The target is a PPOX class F420-dependent oxidoreductase from Actinomycetota, possibly a single domain of it, and the binder is a nanobody.

Target sequence: MGITNIASEKYLSFTTYRKDGTPKSTPVWIADLQDGTIGFTSASSSWKVKRLANNSSVLLQPSDARGKVKEGTEPVSATAVASTEDFSRVGGAVQKKYGMQFKAIMVFGKLMKLLGRGSGTDTAIIVTPL

Starting nanobody: EVQLAESGGGLVEPGGSLRLSCAASGRTDRIHIAGWGRQAPGKQRELVATIIGDLIVEYVDSVKGRFTISRDNAKNTVYLQMNSLKPEDTAVYYCNAQEFDEDFNPYESWGQGTQVTVSS

The predicted pose of the binder on its target:
């Protein structure tokens, strides 16, 4: 089961790993990047981005909006990298898919950055199939 | 996780008004963005209004000037005042909440919906 099979899902559970191998999973709002990869946006200050700097191996699996994986599905192995250079391109793809919801998240992220809490949504995460 | 319960739907004539309420329960302290979506027959559900905190609002063009979202955090309630209703506003209306964890990962919840019918 490859990465392109899940690109149409509204949400995926995205798993990254701590240095000690402990998995950490969260739902993500993904977009098909039309080149065999998928992407989403994140805060560069987030732990998932920090974990990717040490270990680019990830799992993805179809999920509901709260990250509960869908029964009858299997995880898909991939690699992921954070890329601030790709933020505008990936953000545009996510905006097209999610619309007003994504805009509200961007505004919220700017407010939290203004309050000194995090970087705001400022990086892309690009996921490449194995 | 939060639970969302809508009320206030009903049948109204064109030009009329309705006020929708959404009672939030559970872990409501993490609801940073609230909103209202609607799903007309045969159409995709669309967000029509959002409120960040209790101040920053956004609307789709088709409802601007007619709908007002507001929020009472003390009562954990979100409102949608709908004025100058048109037949095309007929839909099931759903309350929406977006939570964020400590790492700013977004989580989403929807209510079960309340029917609004605008018909002469």
């Amino acid at each position: 089961m490859g990465i392109t099979n899940i690109a149409s899902e509204k949400y995926l559970s995205f798993t990254t790993y701590r240095k000690d191998g402990t998995p950490k999973s969260t739902p993500v709002w993904i977009a098909d990047l039309q080149d065999g990869t998928i992407g989403f946006t994140s805060a560069s200050s987030s732990w998932k981005v920090k974990r990717l700097a040490n270990n680019s191996s990830v799992l993805l699996q179809p999920s509901d909006a709260r990250g509960k994986v869908k029964e009858g599905t299997e995880p898909v192995s991939a690699t992921a990298v954070a890329s601030t250079e790709d933020f505008s391109r990936v953000g545009g793809a996510v905006q097209k898919k999610y619309g007003m919801q994504f805009k509200a998240i961007m505004v919220f992220g700017k407010l939290m950055k203004l309050l000194g809490r995090g970087s705001g949504t400022d990086t892309a995460i690009i996921v490449t199939p194995l | 996780e939060v639970q969302l319960a809508e009320s206030g739907g009903g049948l109204v004539e064109p030009g009329g008004s309705l006020r929708l309420s959404c009672a939030a329960s559970g872990r409501t302290d993490r609801i940073h963005i609230a909103g209202w979506g609607r799903q007309a027959p045969g159409k995709q559900r669309e967000l029509v209004a959002t409120i960040i905190g209790d101040l920053i609002v956004e609307y789709v063009d088709s409802v601007k000037g007619r709908f007002t979202i507001s929020r009472d955090n003390a009562k954990n309630t979100v409102y949608l005042q709908m004025n100058s209703l048109k037949p095309e506003d007929t839909a099931v209306y759903y309350c929406n909440a977006q939570e964020f964890d400590e790492d700013f990962n977004p989580y989403e919840s929807w209510g079960q919906g309340t029917q609004v019918t605008v018909s002469s």

The site includes a largely hydrophobic helical stretch of the target, from Met100 to Met112. Around it lie Trp29, Trp47, a strand carrying Thr26 and Pro27, and loops bearing Tyr11 and Arg66.

Numbering runs sequentially along each chain and follows no antibody scheme. Each step makes replacements in the template, the best nanobody so far. Every structure and effect described here is computed, and none comes from measurement.

## Step 1: Position 106

What does p.Pro106Ile do in CDR3? Computed binding goes up, and this design becomes the template. Like proline, isoleucine rests against the target's Trp29 and Ile105. Nearby, binder Ser109 gains a hydrogen bond to target Arg66, while binder Phe100 leaves target Ile105. Removing the proline ring may let the loop settle more comfortably.

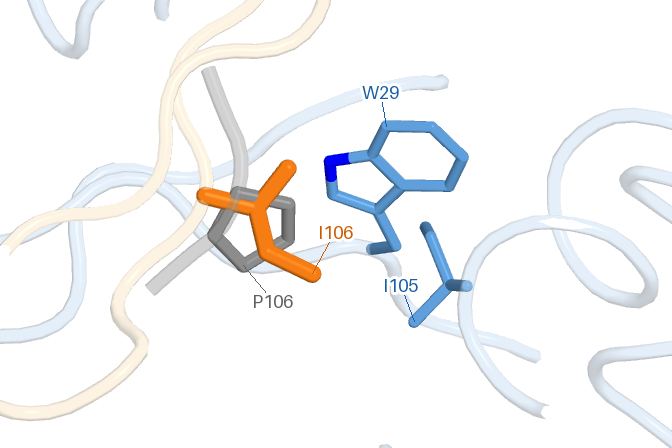
The p.Pro106Ile replacement beside target Trp29 and Ile105, with the old side chain gray, the new one orange and target residues blue. In every panel, a dashed line is a polar contact in that particular model; the discussion ignores those that don't recur across predictions.

## Step 2: Positions 103 and 109

How does CDR3 respond to p.Asp103Asn/p.Ser109Arg? The variant ranks far worse. Asparagine stays against target Ser46 and Trp47 but loses aspartate's hydrogen bond to the Trp47 backbone. Arginine trades serine's hydrogen bond to target Arg66 for a close approach of positive charges. Either change could be costly.

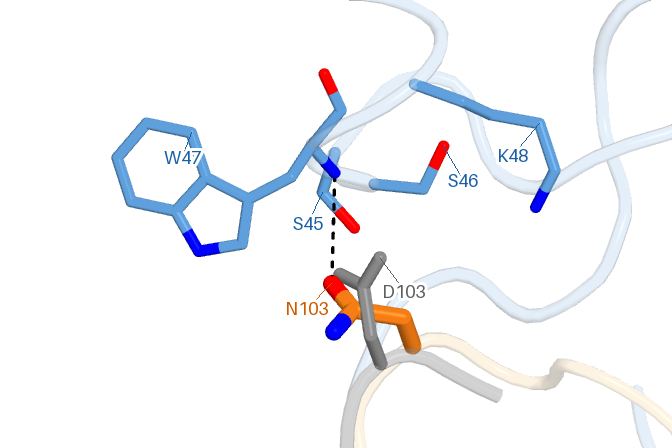
The p.Asp103Asn replacement near target Ser46, Trp47 and Lys48.

## Step 3: Positions 33 and 52

What follows from p.Ile33Glu/p.Ile52Thr, in CDR1 and CDR2? Computed binding drops sharply. In the template, both isoleucines lie against target Ala104 and Phe108. The variant cannot be placed reliably, so its contacts are unknown, but charged and polar groups probably suit this greasy helix poorly.

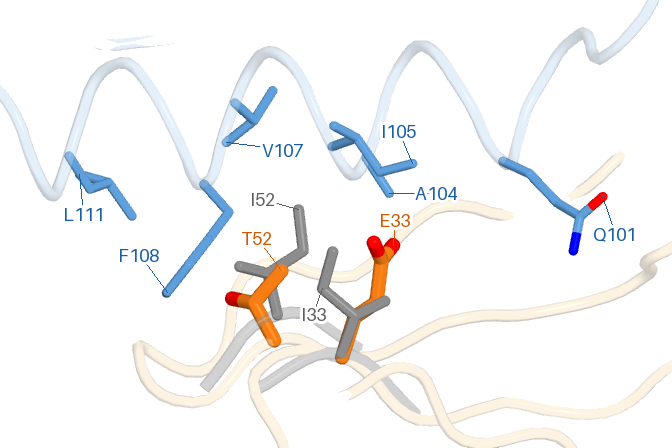
The p.Ile33Glu/p.Ile52Thr variant laid onto the template's pose, by target Ala104, Ile105, Val107 and Phe108.

## Step 4: Position 32

How does p.His32Val fare in CDR1? It ranks worse. Valine touches target Phe108 as histidine does, but the binder's neighboring Ile33 loses that ring. The branched side chain may disturb the local fit.

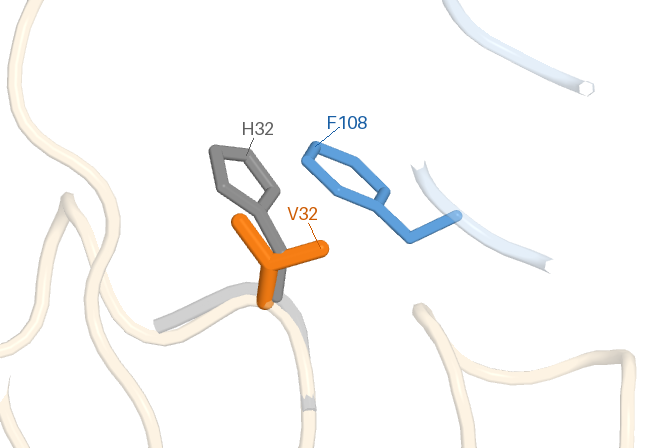
The p.His32Val replacement next to target Phe108.

## Step 5: Position 103

What happens when p.Asp103Tyr puts a ring into CDR3? The predicted effect is negative. Tyrosine still meets target Trp47, but the hydrogen bond to its backbone and the contact with target Ser46 disappear. Binder Ile106 also leaves target Trp29. A short carboxylate seems better suited to reaching that backbone.

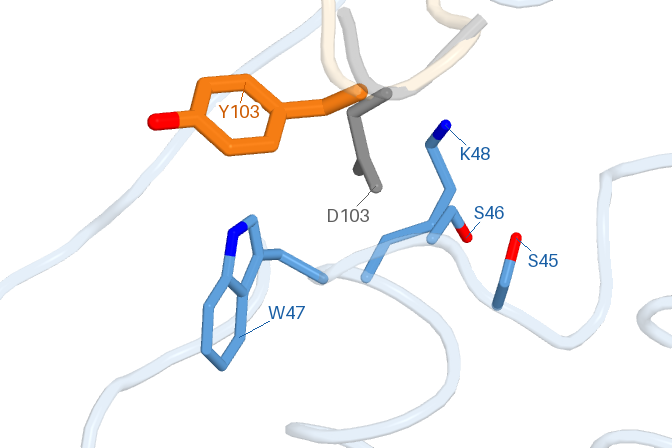
The p.Asp103Tyr replacement with target Ser46 and Trp47.

## Step 6: Positions 33 and 104

Does p.Ile33Val/p.Phe104Leu, in CDR1 and CDR3, help or hurt? It is predicted to destabilize the complex. Valine keeps target Ala104 but no longer reaches Ile105 or Phe108. Leucine keeps target Phe108 and exchanges Met112 for Gly120. Binder Ile52 loses target Phe108 too, so the pair probably covers the helix too thinly.

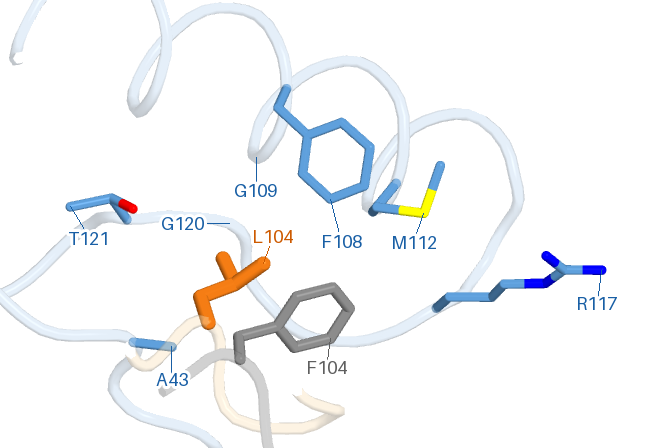
The p.Phe104Leu replacement among target Phe108, Met112 and Gly120.

## Step 7: Positions 103 and 109

What comes of lengthening CDR3 side chains with p.Asp103Glu/p.Ser109Gln? Computed binding goes down. Glutamate preserves the charge yet loses target Ser46 and the hydrogen bond to the Trp47 backbone. Glutamine only grazes target Arg66, to which serine hydrogen-bonds. Both bonds appear to depend on side-chain length, though their costs cannot be separated here.

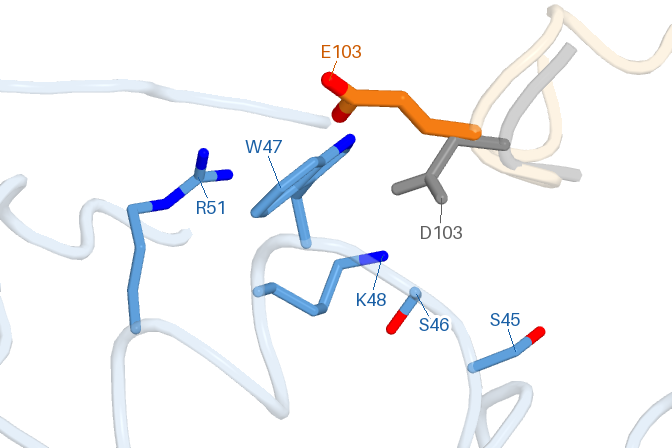
The p.Asp103Glu replacement near target Ser46, Trp47 and Arg51.

## Step 8: Positions 50 and 107

Where does p.Thr50Val/p.Tyr107Asp, in CDR2 and CDR3, rank? It ranks far worse than the template. Valine retains threonine's contact with target Met100. Aspartate gives up tyrosine's contact with target Pro27 and forms a salt bridge to Arg66, while binder Glu99 loses its own bridge to that arginine. The likely net result is a relocated ion pair and poorer packing, which a new hydrogen bond from binder Gln98 to target Gln101 does not offset.

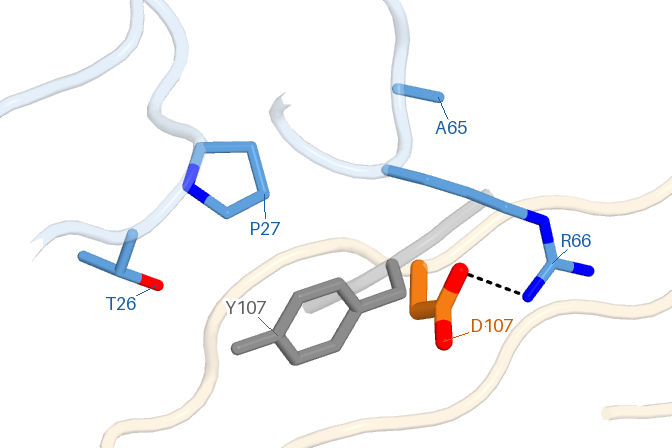
The p.Tyr107Asp replacement facing target Pro27 and Arg66.

## Step 9: Positions 32 and 107

What is the effect of p.His32Arg/p.Tyr107Ser, in CDR1 and CDR3? The predicted effect is negative. Arginine maintains the contact with target Phe108, but serine scarcely reaches target Pro27 and Arg66, and binder Ile106 slips off target Trp29. The missing tyrosine ring is a plausible cause, although arginine may contribute.

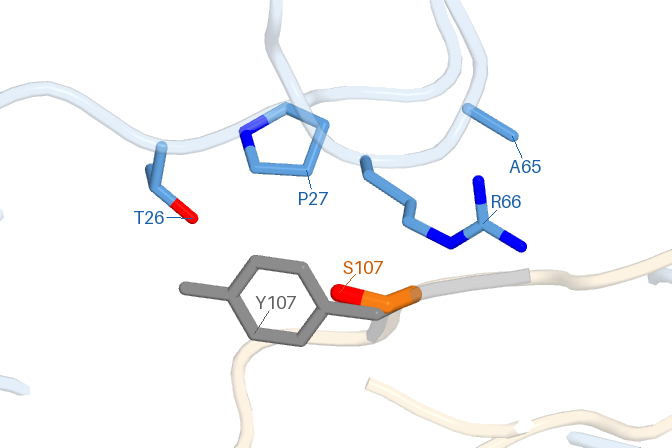
The p.Tyr107Ser replacement by target Pro27, Ala65 and Arg66.

## Step 10: Position 108

Does shortening a CDR3 acid through p.Glu108Asp matter? Computed binding is essentially unchanged, and the template keeps glutamate. Aspartate preserves the hydrogen bonds to target Tyr11 and Gln101, while its packing shifts from target Ala65 to Tyr11 and Trp29. Either length apparently serves these polar partners.

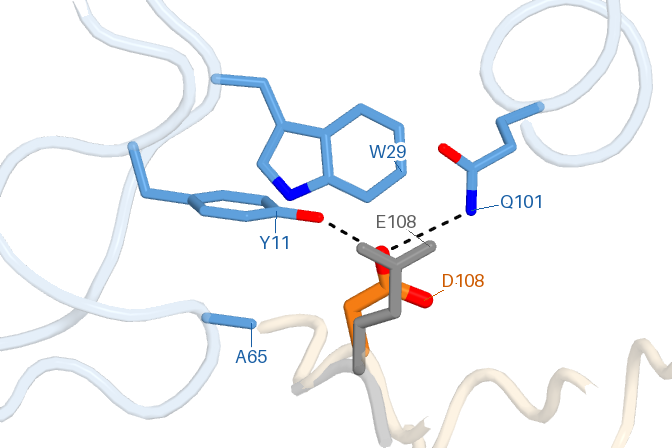
The p.Glu108Asp replacement amid target Tyr11, Trp29, Ala65 and Gln101.

## Step 11: Position 107

What does p.Tyr107Gln do on its own in CDR3? It is predicted to destabilize the complex greatly. Tyrosine lies against target Pro27 and Arg66, whereas glutamine finds no lasting partner. A new hydrogen bond from binder Asp103 to the backbone of target Lys48 does not compensate. Proline and arginine both pack well against aromatic faces, which probably explains tyrosine's value.

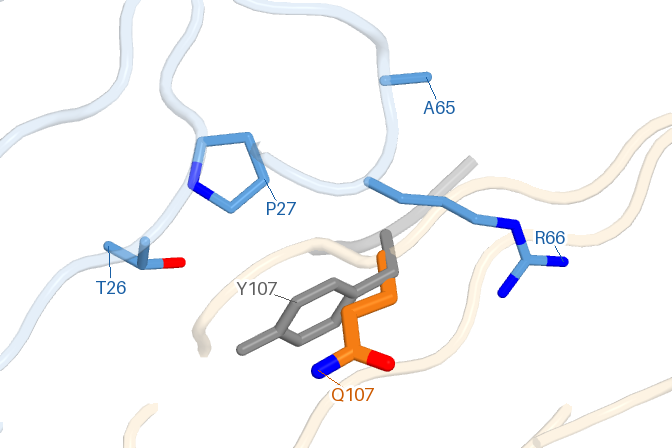
The p.Tyr107Gln replacement opposite target Pro27 and Arg66.

## Step 12: Positions 96 and 107

How does the CDR3 pair p.Asn96Gln/p.Tyr107His compare? It ranks worse. Either amide at position 96 merely brushes target Gln101. Histidine holds on to target Pro27 but not Arg66, suggesting that its smaller ring does only part of tyrosine's job, though that change is not isolated.

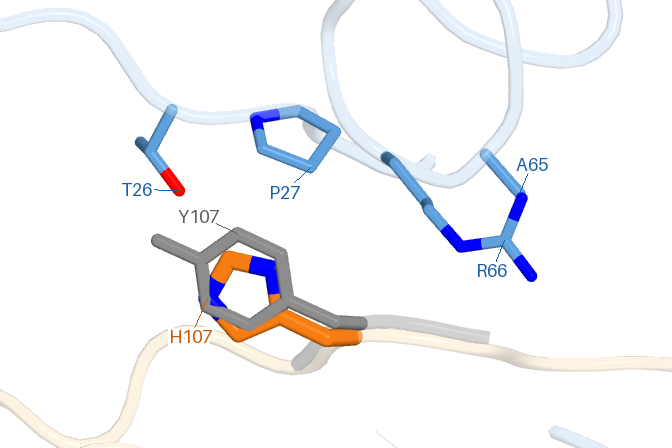
The p.Tyr107His replacement alongside target Pro27 and Arg66.

## Step 13: Position 52

What does the extra bulk of p.Ile52Phe bring to CDR2? Computed binding goes down steeply. Phenylalanine keeps target Phe108 and reaches Leu111, but abandons Ala104 and Val107. Binder Ile33 also loses target Phe108. The ring seems too large to sit where isoleucine does.

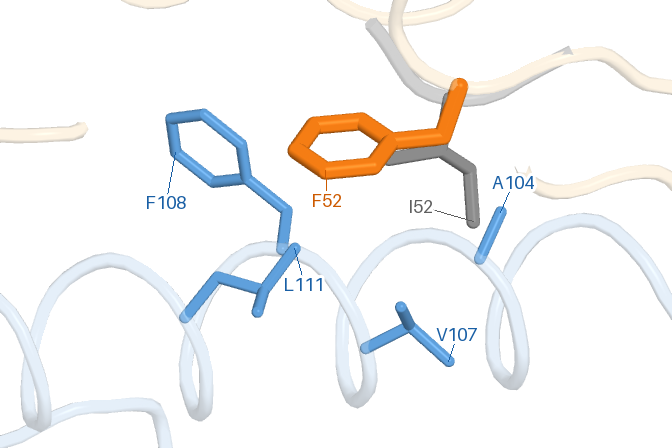
The p.Ile52Phe replacement with target Ala104, Val107, Phe108 and Leu111.

## Step 14: Positions 32 and 52

And what of trimming CDR1 and CDR2 with p.His32Gly/p.Ile52Val? The predicted effect is positive, and both replacements enter the template. Valine retains target Ala104, Val107 and Phe108, while glycine all but gives up histidine's contact with Phe108. These contacts do not explain the gain, and neither replacement can be credited alone.

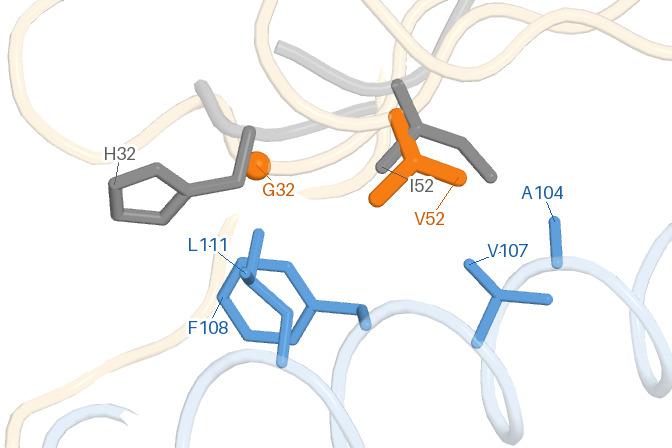
The p.His32Gly/p.Ile52Val replacements beside target Ala104, Val107 and Phe108.

## Step 15: Position 108

What results from the CDR3 charge reversal p.Glu108Arg? The design ranks worse. In the current template, glutamate forms a salt bridge with target Lys10 and hydrogen bonds to Tyr11 and Gln101. Arginine loses these, although it leans on target Tyr11 and Trp29 and forms a backbone-to-backbone hydrogen bond with Ala65. Since aspartate is tolerated, this spot appears to prefer an acid.

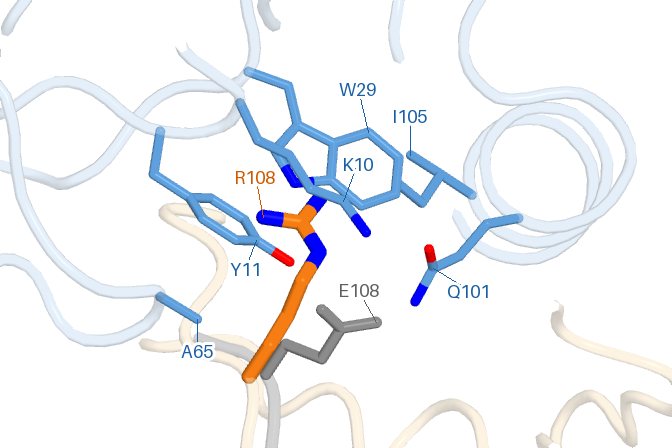
The p.Glu108Arg replacement among target Lys10, Tyr11, Trp29, Ala65 and Gln101.

## Step 16: Positions 53 and 98

How does p.Gly53Leu/p.Gln98Leu, in CDR2 and CDR3, turn out? It is predicted to stabilize the complex and becomes the template. Where glycine has no persistent contact, binder Leu53 reaches target Phe108, Leu111 and Met112. Binder Leu98 keeps glutamine's contact with target Trp29 and adds Gln101 and Ile105. Binder Asn96 gains a hydrogen bond to target Gln101, while binder Glu58 leaves target Lys103. Broader hydrophobic coverage of the helix probably underlies the joint gain.

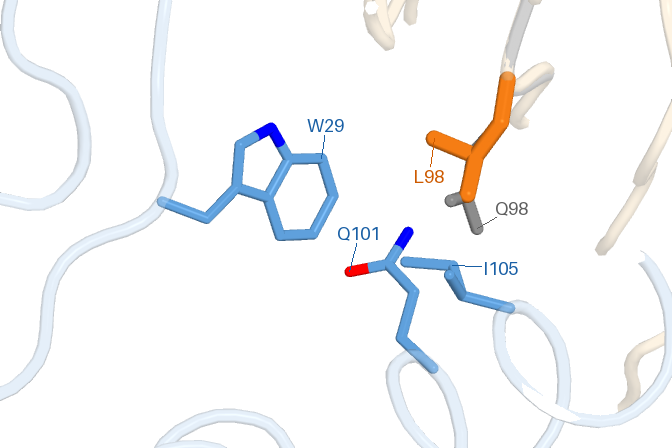
The p.Gln98Leu replacement near target Trp29, Gln101 and Ile105.

## Step 17: Positions 33 and 105

Which way does p.Ile33Tyr/p.Asn105Ala, in CDR1 and CDR3, move the prediction? Computed binding goes down. Tyrosine keeps target Ala104 but loses Ile105 and Phe108. Alanine still touches target Thr26 but cannot supply asparagine's hydrogen bond to target Lys48. Either loss may be responsible.

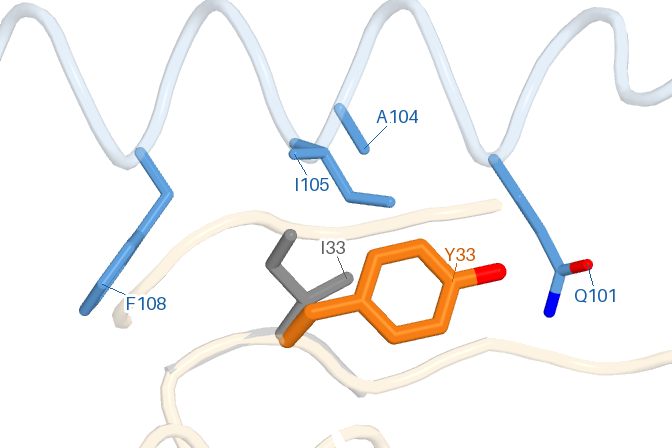
The p.Ile33Tyr replacement by target Ala104, Ile105 and Phe108.

## Step 18: Position 52

How does CDR2 take to p.Val52Pro? The variant ranks worse, so valine stays. Proline touches target Val107 and Phe108 but misses Ala104. Phenylalanine loses that contact too, suggesting that this position needs to fit closely against the small alanine.

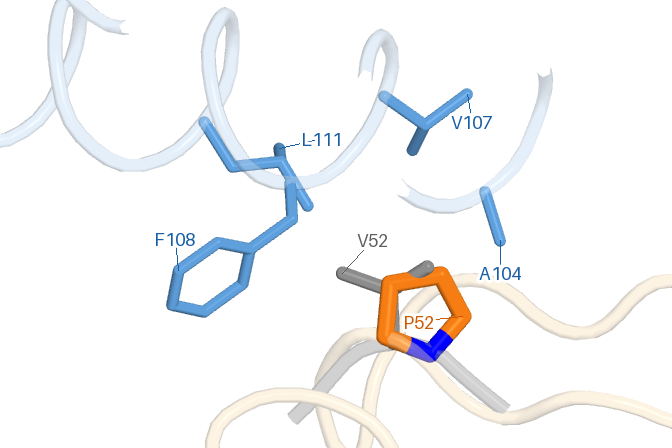
The p.Val52Pro replacement facing target Ala104, Val107 and Phe108.

## The resulting design

The best design carries p.His32Gly/p.Ile52Val/p.Gly53Leu/p.Gln98Leu/p.Pro106Ile. It ranks far better than the starting nanobody, and its interface is predicted with confidence.

Final nanobody: EVQLAESGGGLVEPGGSLRLSCAASGRTDRIGIAGWGRQAPGKQRELVATIVLDLIVEYVDSVKGRFTISRDNAKNTVYLQMNSLKPEDTAVYYCNALEFDEDFNIYESWGQGTQVTVSS

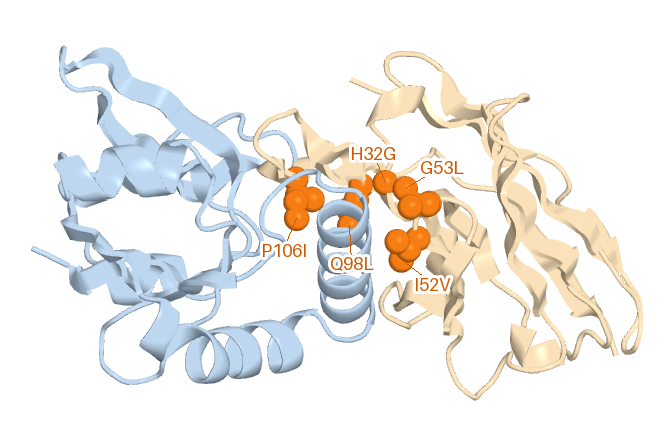
The whole final complex, with the target pale blue, the binder pale orange and side chains that differ from the start as orange spheres.

## What this target wants

The predictions favor well-fitted aliphatic side chains along the target helix from Ala104 to Met112: isoleucine at binder position 33, valine or isoleucine at 52, and leucine at 53. Binder Phe104 adds to this cover, and binder Leu98 and Ile106 extend it to target Trp29. Glycine at 32 is supported only together with Val52, and the leucines at 53 and 98 only as a pair.

Around that core, the predictions favor tyrosine at binder position 107 against target Pro27 and Arg66, aspartate at 103 for the target's Trp47 backbone, and either acid at 108 for target Tyr11 and Gln101. The best design also retains Glu99 and Ser109 for target Arg66, and Asn105 for target Lys48.

The predictions argue against a smaller side chain at binder position 107, phenylalanine or proline at 52, valine at 32, tyrosine at 103 and arginine at 108. Paired replacements also caution against polar groups at 33 and 52, and against a positive charge beside target Arg66.